# A minibinder against a CooT family nickel-binding protein

The target is a CooT family nickel-binding protein from Chloroflexota, possibly a single domain of it: MCLSNIFYVDSNGQQQEVMRDVAWMEAHDNGFLFVGLLGEQKFVQGEVRTIDFMDKHSVVLGVNIARHEQVSHASF

The starting design is a 69-residue minibinder: QFPLTSAAFLFSFVEALKETNVSKERGLEHLDEMEKYLEYIYKEDLDITDDEYYQIKSKIENFKKELLQ

Computed backbone of the complex, before any changes:
Amino acid sequence: MCLSNIFYVDSNGQQQEVMRDVAWMEAHDNGFLFVGLLGEQKFVQGEVRTIDFMDKHSVVLGVNIARHEQVSHASF
Amino acid sequence: QFPLTSAAFLFSFVEALKETNVSKERGLEHLDEMEKYLEYIYKEDLDITDDEYYQIKSKIENFKKELLQ
């Protein structure tokens, strides 16, 4: 069973591998704390851009978009 | 072969995403992908129990409802 790998695409569009074999993740204010199989931890600022669990086992993060650009003024 | 599973990571992913300010459209897109994967691993019996499946499925559906209200 392959664990998920975390990638980051920066504002220039450059993608880089952040962490391999991630077993757990938690949200923090402006990003995520990832916990690896051996207990290593890494915090990555950003939002989730794409997910491919079926083939690549990957989660790609990217730069947070300003909240007001993404926030609906709807009643939520 | 490690004991930590795609089900465990998927569970934590759904929980983490719910705690963010993800937009309705992006959130629904991610939840659809997560649900496809959940159904796949359950159908293929890939390191997921019935209890884990229903727990994760419920979390996905509840989050979809929150995004759609």
């Amino acid at each position: 069973m392959c664990l998920s790998n975390i990638f980051y695409v920066d504002s220039n569009g450059q993608q880089q591998e952040v962490m391999r074999d991630v077993a757990w993740m938690e949200a923090h204010d402006n990003g995520f704390l990832f916990v690896g199989l051996l207990g290593e931890q890494k915090f990555v600022q950003g939002e989730v851009r794409t997910i491919d669990f079926m083939d690549k086992h990957s989660v790609v993060l990217g730069v947070n978009i300003a909240r007001h650009e993404q926030v609906s003024h709807a009643s939520f | 072969q490690f004991p930590l599973t795609s089900a465990a990571f998927l569970f934590s992913f759904v929980e983490a995403l719910k705690e963010t300010n993800v937009s309705k459209e992006r959130g629904l897109e991610h939840l659809d992908e997560m649900e496809k994967y959940l159904e796949y691993i359950y159908k293929e019996d890939l390191d997921i129990t019935d209890d884990e499946y229903y727990q994760i499925k419920s979390k996905i559906e509840n989050f979809k409802k929150e995004l759609l209200q």

All structures and binding effects described here come from computation, and none has been observed experimentally.

The site is a largely hydrophobic surface of target strands and neighbouring loops. Binder helix 1 lies along the target's Ala23 to Ala27 strand and also reaches Phe32 and Phe53. Binder helix 2 follows the stretch from target Val48 to Met54, where the charged Arg49 and Asp52 sit among nonpolar residues. Each step makes one binder mutation in the parent sequence, meaning the best design up to that point.

## 1. A8L

Binder Ala8, in helix 1, only grazes target Ala23 and Trp24. Judged against the parent sequence, A8L confers essentially no change in predicted binding.

Leu8 rests against Trp24, while binder Met34 loses touch with target Ile51. The tryptophan already has Phe9, Phe11 and Ser12 of the binder around it, so more hydrocarbon here may add little. Ala8 stays.

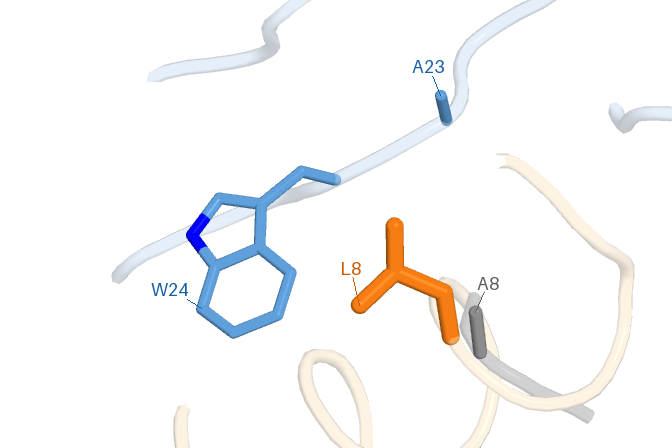
A8L beside target Ala23 and Trp24, with the old side chain gray, the new one orange and target residues blue, as in all the close-ups. Only one of the repeated predictions is pictured each time, with dashes for its possible hydrogen bonds; some don't hold up in repeat predictions, and the text doesn't count them.

## 2. A16S

Further along helix 1, Ala16 nestles against target Met25, Glu26, Ala27 and Phe32. It would seem that A16S leaves the modelled affinity about where it was.

Ser16 keeps those neighbours and adds hydrogen bonds to the backbone of Met25 and Ala27. A hydroxyl must shed water to enter an interface, and the new bonds may simply repay that cost. The mutation is not kept.

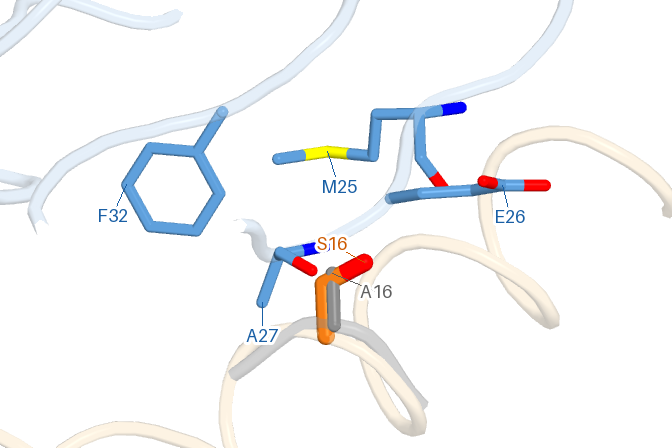
A16S with target Met25, Glu26, Ala27 and Phe32.

## 3. E19I

Glu19, at the end of helix 1, leans on target Ala27. The E19I variant is predicted to associate less readily than the parent sequence.

Ile19 still meets Ala27, but binder Phe9 loses its contacts with target Val22 and Trp24, and Met34 its contact with Ile51. A branched, nonpolar residue may suit this helix end poorly and shift the helix a little, though the local contacts do not explain the result. Glu19 is retained.

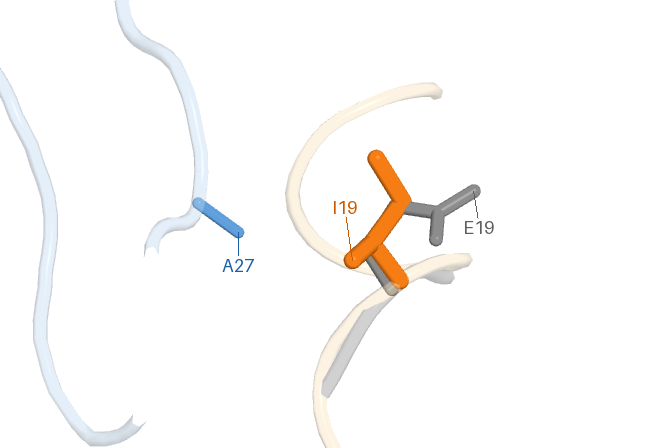
E19I next to target Ala27.

## 4. S12A

Ser12, in helix 1, sits against target Trp24 and hydrogen-bonds to the backbone of Met25. Relative to the parent sequence, S12A confers diminished binding in the prediction.

Ala12 preserves the Trp24 contact but cannot make the hydrogen bond. The likely cost is a backbone polar group on the target strand that is covered yet left without its partner. The serine stays.

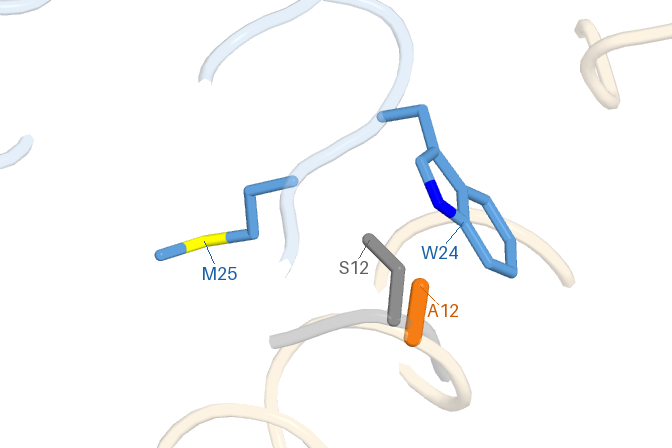
S12A with target Trp24 and Met25.

## 5. M34A

Met34, in helix 2, contacts target Ile51. M34A appears to leave the computed affinity higher.

Ala34 just brushes target Phe53, and binder Phe13 gives up its contact with Val59, so added contacts cannot account for the gain. The methionine's hold on Ile51 may have been marginal, since it vanishes in each of the preceding variants. Perhaps a small residue that favors helix lets helix 2 settle more comfortably than a long, flexible one. M34A enters the parent sequence.

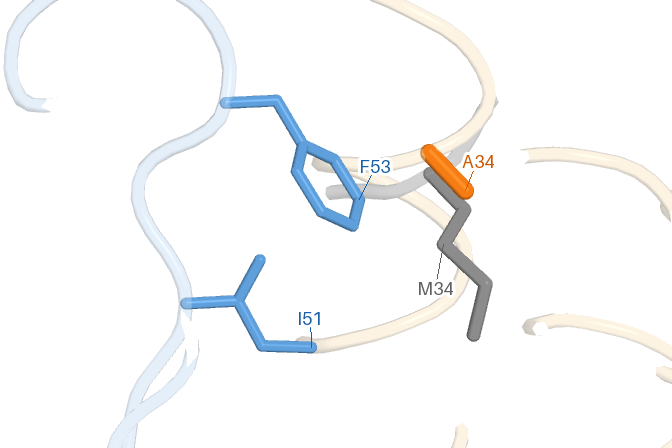
M34A near target Ile51 and Phe53.

## 6. F9A

Phe9 reaches from helix 1 into a cluster of target residues: Ser4, Val22, Ala23, Trp24, Met25 and Phe53. The F9A variant is expected to associate far less readily than its parent.

No reliable bound arrangement emerges for it. The ring bridges the strand under helix 1 and the Phe53 loop, and a methyl group presumably leaves that hydrophobic space unfilled. Phe9 is kept.

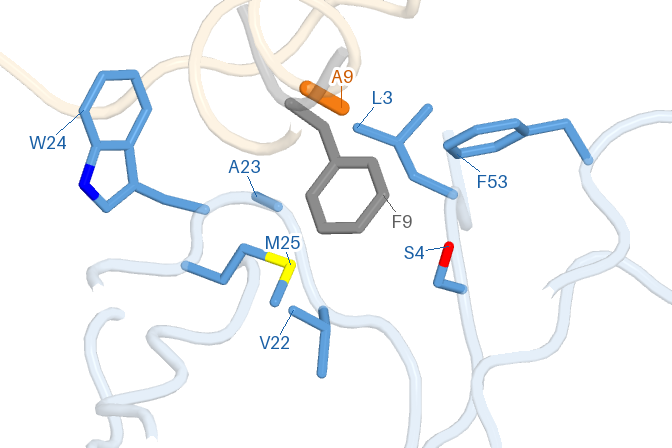
F9A among target Leu3, Ser4, Val22, Ala23, Trp24, Met25 and Phe53.

## 7. E33N

Glu33, in helix 2, lies against target Ile51 and, in the current parent, hydrogen-bonds to the Phe53 backbone. It also sits close to the like charge of target Asp52. Set against that parent, E33N confers weaker predicted binding.

Asn33 keeps the Ile51 contact and removes the charge conflict, but the hydrogen bond is gone. The shorter side chain probably cannot reach the backbone, and that bond seems to be worth more than the repulsion costs. Asparagine is also a poorer helix former. Glu33 remains.

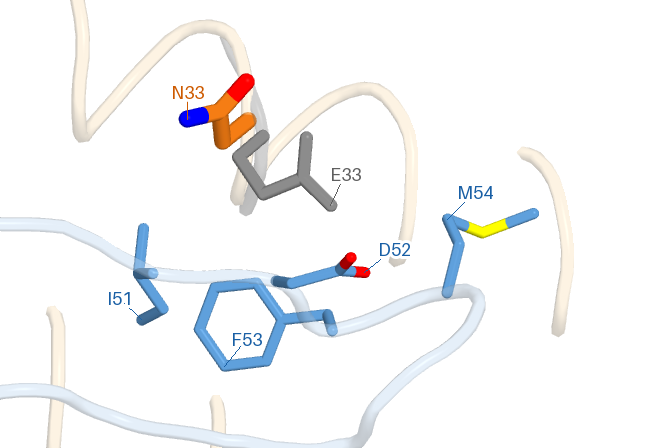
E33N alongside target Ile51, Asp52, Phe53 and Met54.

## 8. F2Y

Phe2, in the binder's N-terminal loop, touches target Trp24 in the parent sequence. F2Y seems to leave the computed affinity roughly unchanged.

Tyr2 finds no lasting partner on the target, and binder Ala8 also comes away from Trp24. That these losses cost so little suggests that both contacts are peripheral. The parent keeps Phe2.

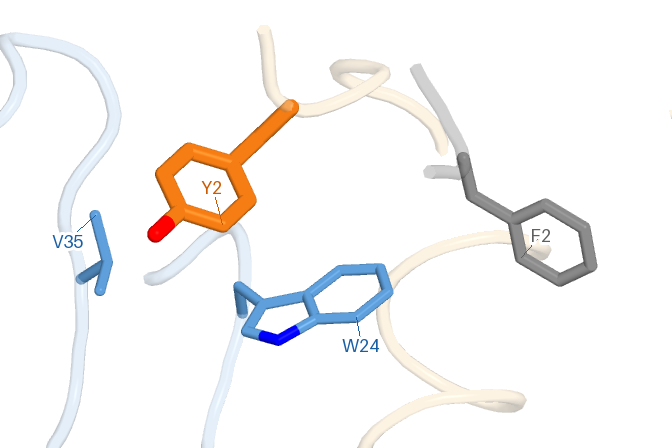
F2Y with target Trp24 and Val35, the old binder laid onto the new pose.

## 9. L10Q

Leu10, in helix 1, rests against target Phe53. The L10Q variant associates much less readily than the parent sequence, according to the prediction.

Gln10 still touches Phe53, so the explanation probably lies in the nature of the contact. Leucine offers the ring a purely nonpolar surface, whereas glutamine brings an amide that is costly to bury without hydrogen-bond partners. The binder's own core could suffer too. Leu10 stays.

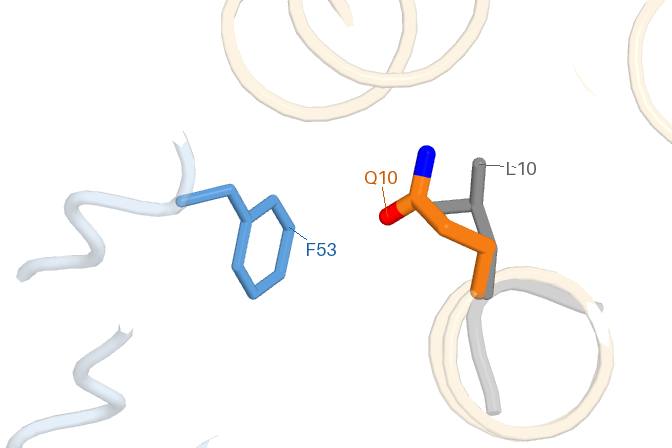
L10Q against target Phe53.

## 10. F13P

Phe13, in the middle of helix 1, contacts target Met25, Ile51 and Phe53. Compared with the parent sequence, F13P confers greatly diminished predicted binding.

The variant cannot be placed on the target with any confidence. Proline removes a ring that spans both halves of the site, and it also lacks the backbone NH needed in mid-helix. Either could be responsible, and this mutation cannot separate them. Phe13 is retained.

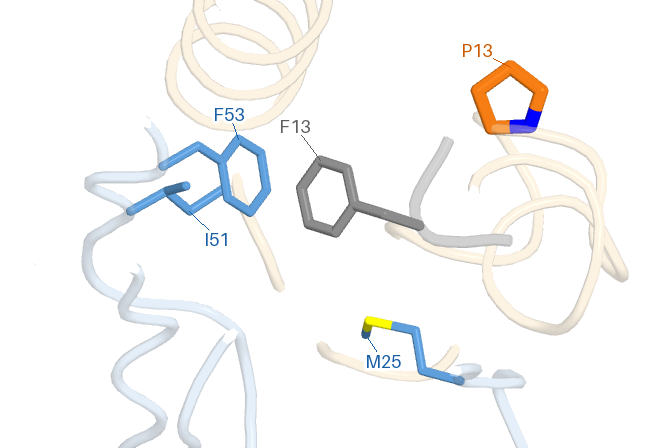
F13P with target Met25, Ile51 and Phe53, the variant laid onto the earlier design's pose.

## 11. S12L

This step returns to Ser12, with its contact to target Trp24 and its hydrogen bond to the Met25 backbone. It would seem that S12L leaves the modelled affinity far lower.

Here too there is no trustworthy bound pose. Leucine, like alanine, forfeits the hydrogen bond, and its bulk probably also pushes the helix off the strand. Together the two variants suggest a position that needs to be both small and polar. Ser12 stays.

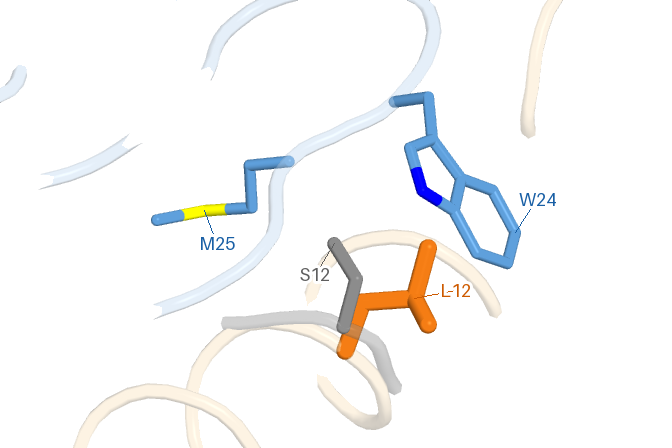
S12L beside target Trp24 and Met25.

## 12. N21K

Asn21, in the loop following helix 1, has no persistent contact with the target. The N21K variant is predicted to associate about as readily as the parent sequence.

Lys21 likewise engages nothing consistently. The position probably faces solvent, where either polar side chain is comfortable. The mutation is not carried forward.

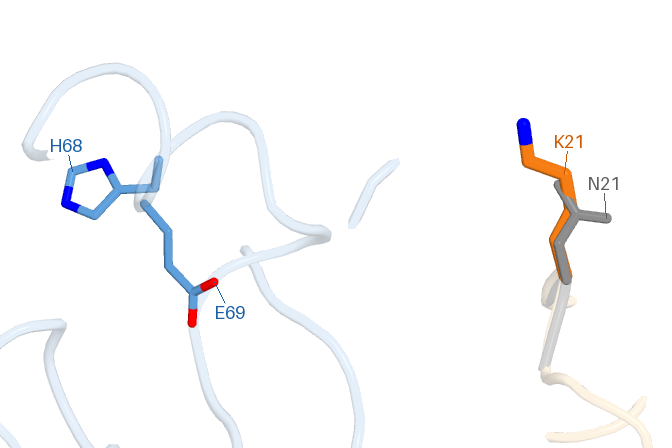
N21K with target His68 and Glu69.

## 13. H30F

His30, in helix 2, lies over target Val48 and Ile51. Judged against the parent sequence, H30F confers improved binding in the model.

Phe30 keeps both contacts and extends along the strand to Arg49 and Thr50. Valine and isoleucine make a greasy surface, which a phenyl ring likely covers better than a polar imidazole does, and with less cost in shedding water. H30F joins M34A in the parent sequence.

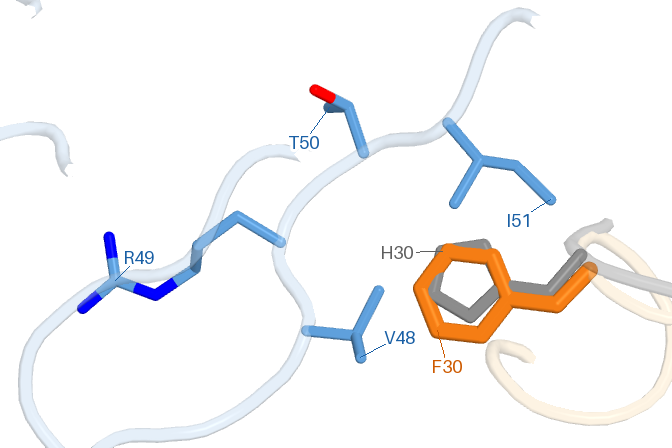
H30F over target Val48, Arg49, Thr50 and Ile51.

## 14. S6P

Ser6, at the start of helix 1, makes only glancing contact with target Met1, Cys2 and Leu3. S6P appears to leave the predicted affinity higher.

Pro6 settles against Met1 and Leu3, and binder Phe2 picks up contacts with target Ala23 and Trp24. The nonpolar ring plausibly suits the target's hydrophobic N-terminus. In contrast to position 13, the first turn of a helix does not need the backbone NH, so proline can stiffen it without breaking it. S6P is carried forward.

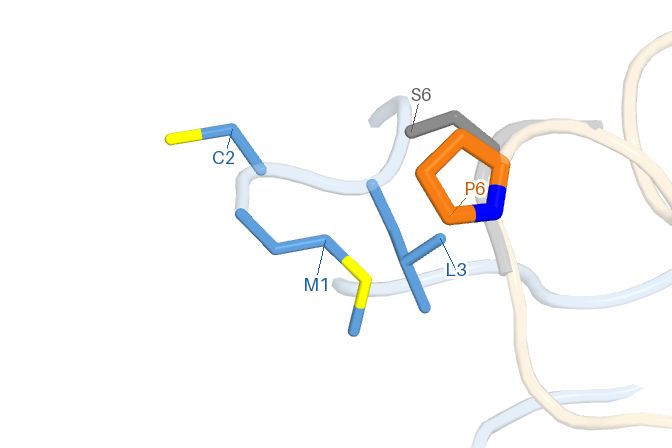
S6P next to target Met1, Cys2 and Leu3.

## 15. F30W

Phe30 now covers target Val48, Arg49 and Ile51. The F30W variant is expected to associate about as readily as the parent sequence.

Trp30 holds Val48 and Ile51 but not Arg49. Elsewhere, binder Phe9 gains a backbone hydrogen bond with target Ala23, and Leu4 and Glu33 gain contacts, while Phe2 and Ala16 lose some. These small shifts may cancel, and the patch seems to accept either large hydrophobic ring. Phe30 stays.

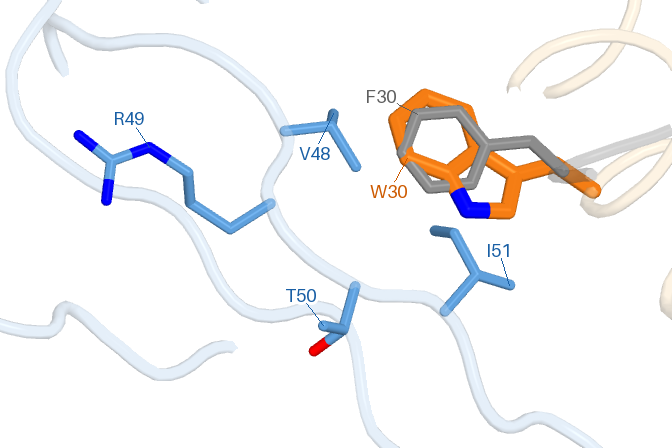
F30W over target Val48, Arg49, Thr50 and Ile51.

## 16. K36R

Lys36, in helix 2, only skims target Met54. Relative to the parent sequence, K36R confers no appreciable change in computed binding.

Arg36 is just as loosely associated with Met54, and elsewhere binder Arg26 gains a hydrogen bond to the target's Val48 backbone. Exchanging one long cation for another at the rim probably changes little. Lys36 is kept.

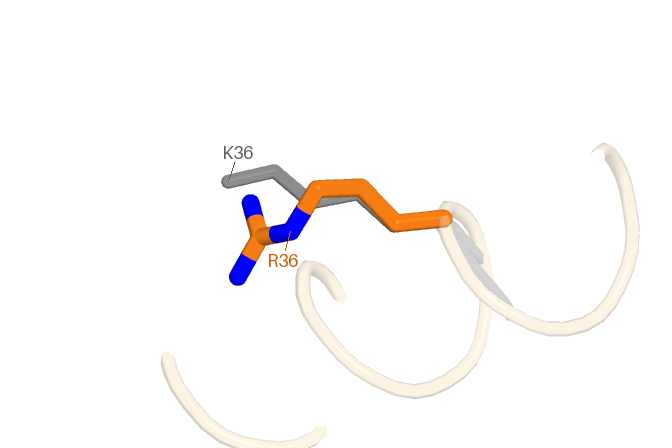
K36R, with no target residue close enough to be drawn.

## What the target wants

The best design overall carries S6P, H30F and M34A: QFPLTPAAFLFSFVEALKETNVSKERGLEFLDEAEKYLEYIYKEDLDITDDEYYQIKSKIENFKKELLQ

Its interface is modelled with confidence, and it is predicted to bind far better than the starting design.

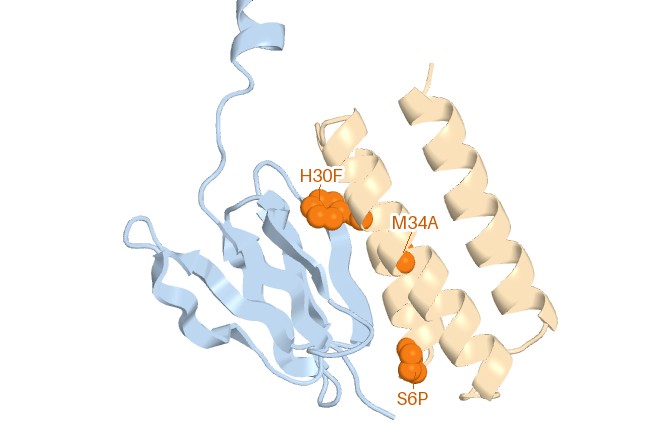
The whole final complex, with the target pale blue, the binder pale orange and side chains that differ from the start as orange spheres.

The predictions favor a hydrophobic center on an unbroken helix 1, with binder Phe9, Leu10 and Phe13 gathered around target Met25 and Phe53. Beside them, position 12 needs a small hydrogen-bonding residue, serine, for the Met25 backbone. On helix 2 they favor a large hydrophobic ring at 30 over target Val48 and Ile51, a glutamate at 33 that reaches the Phe53 backbone, and alanine over methionine at 34. Proline suits position 6, against target Met1 and Leu3.

The changes to avoid, by the same predictions, are removing the ring at 9, making 10 polar, putting proline at 13, making 12 nonpolar or bulky, shortening 33 to asparagine and placing isoleucine at 19. Positions 2, 8, 16, 21 and 36 tolerate the substitutions tried but gain nothing evident from them.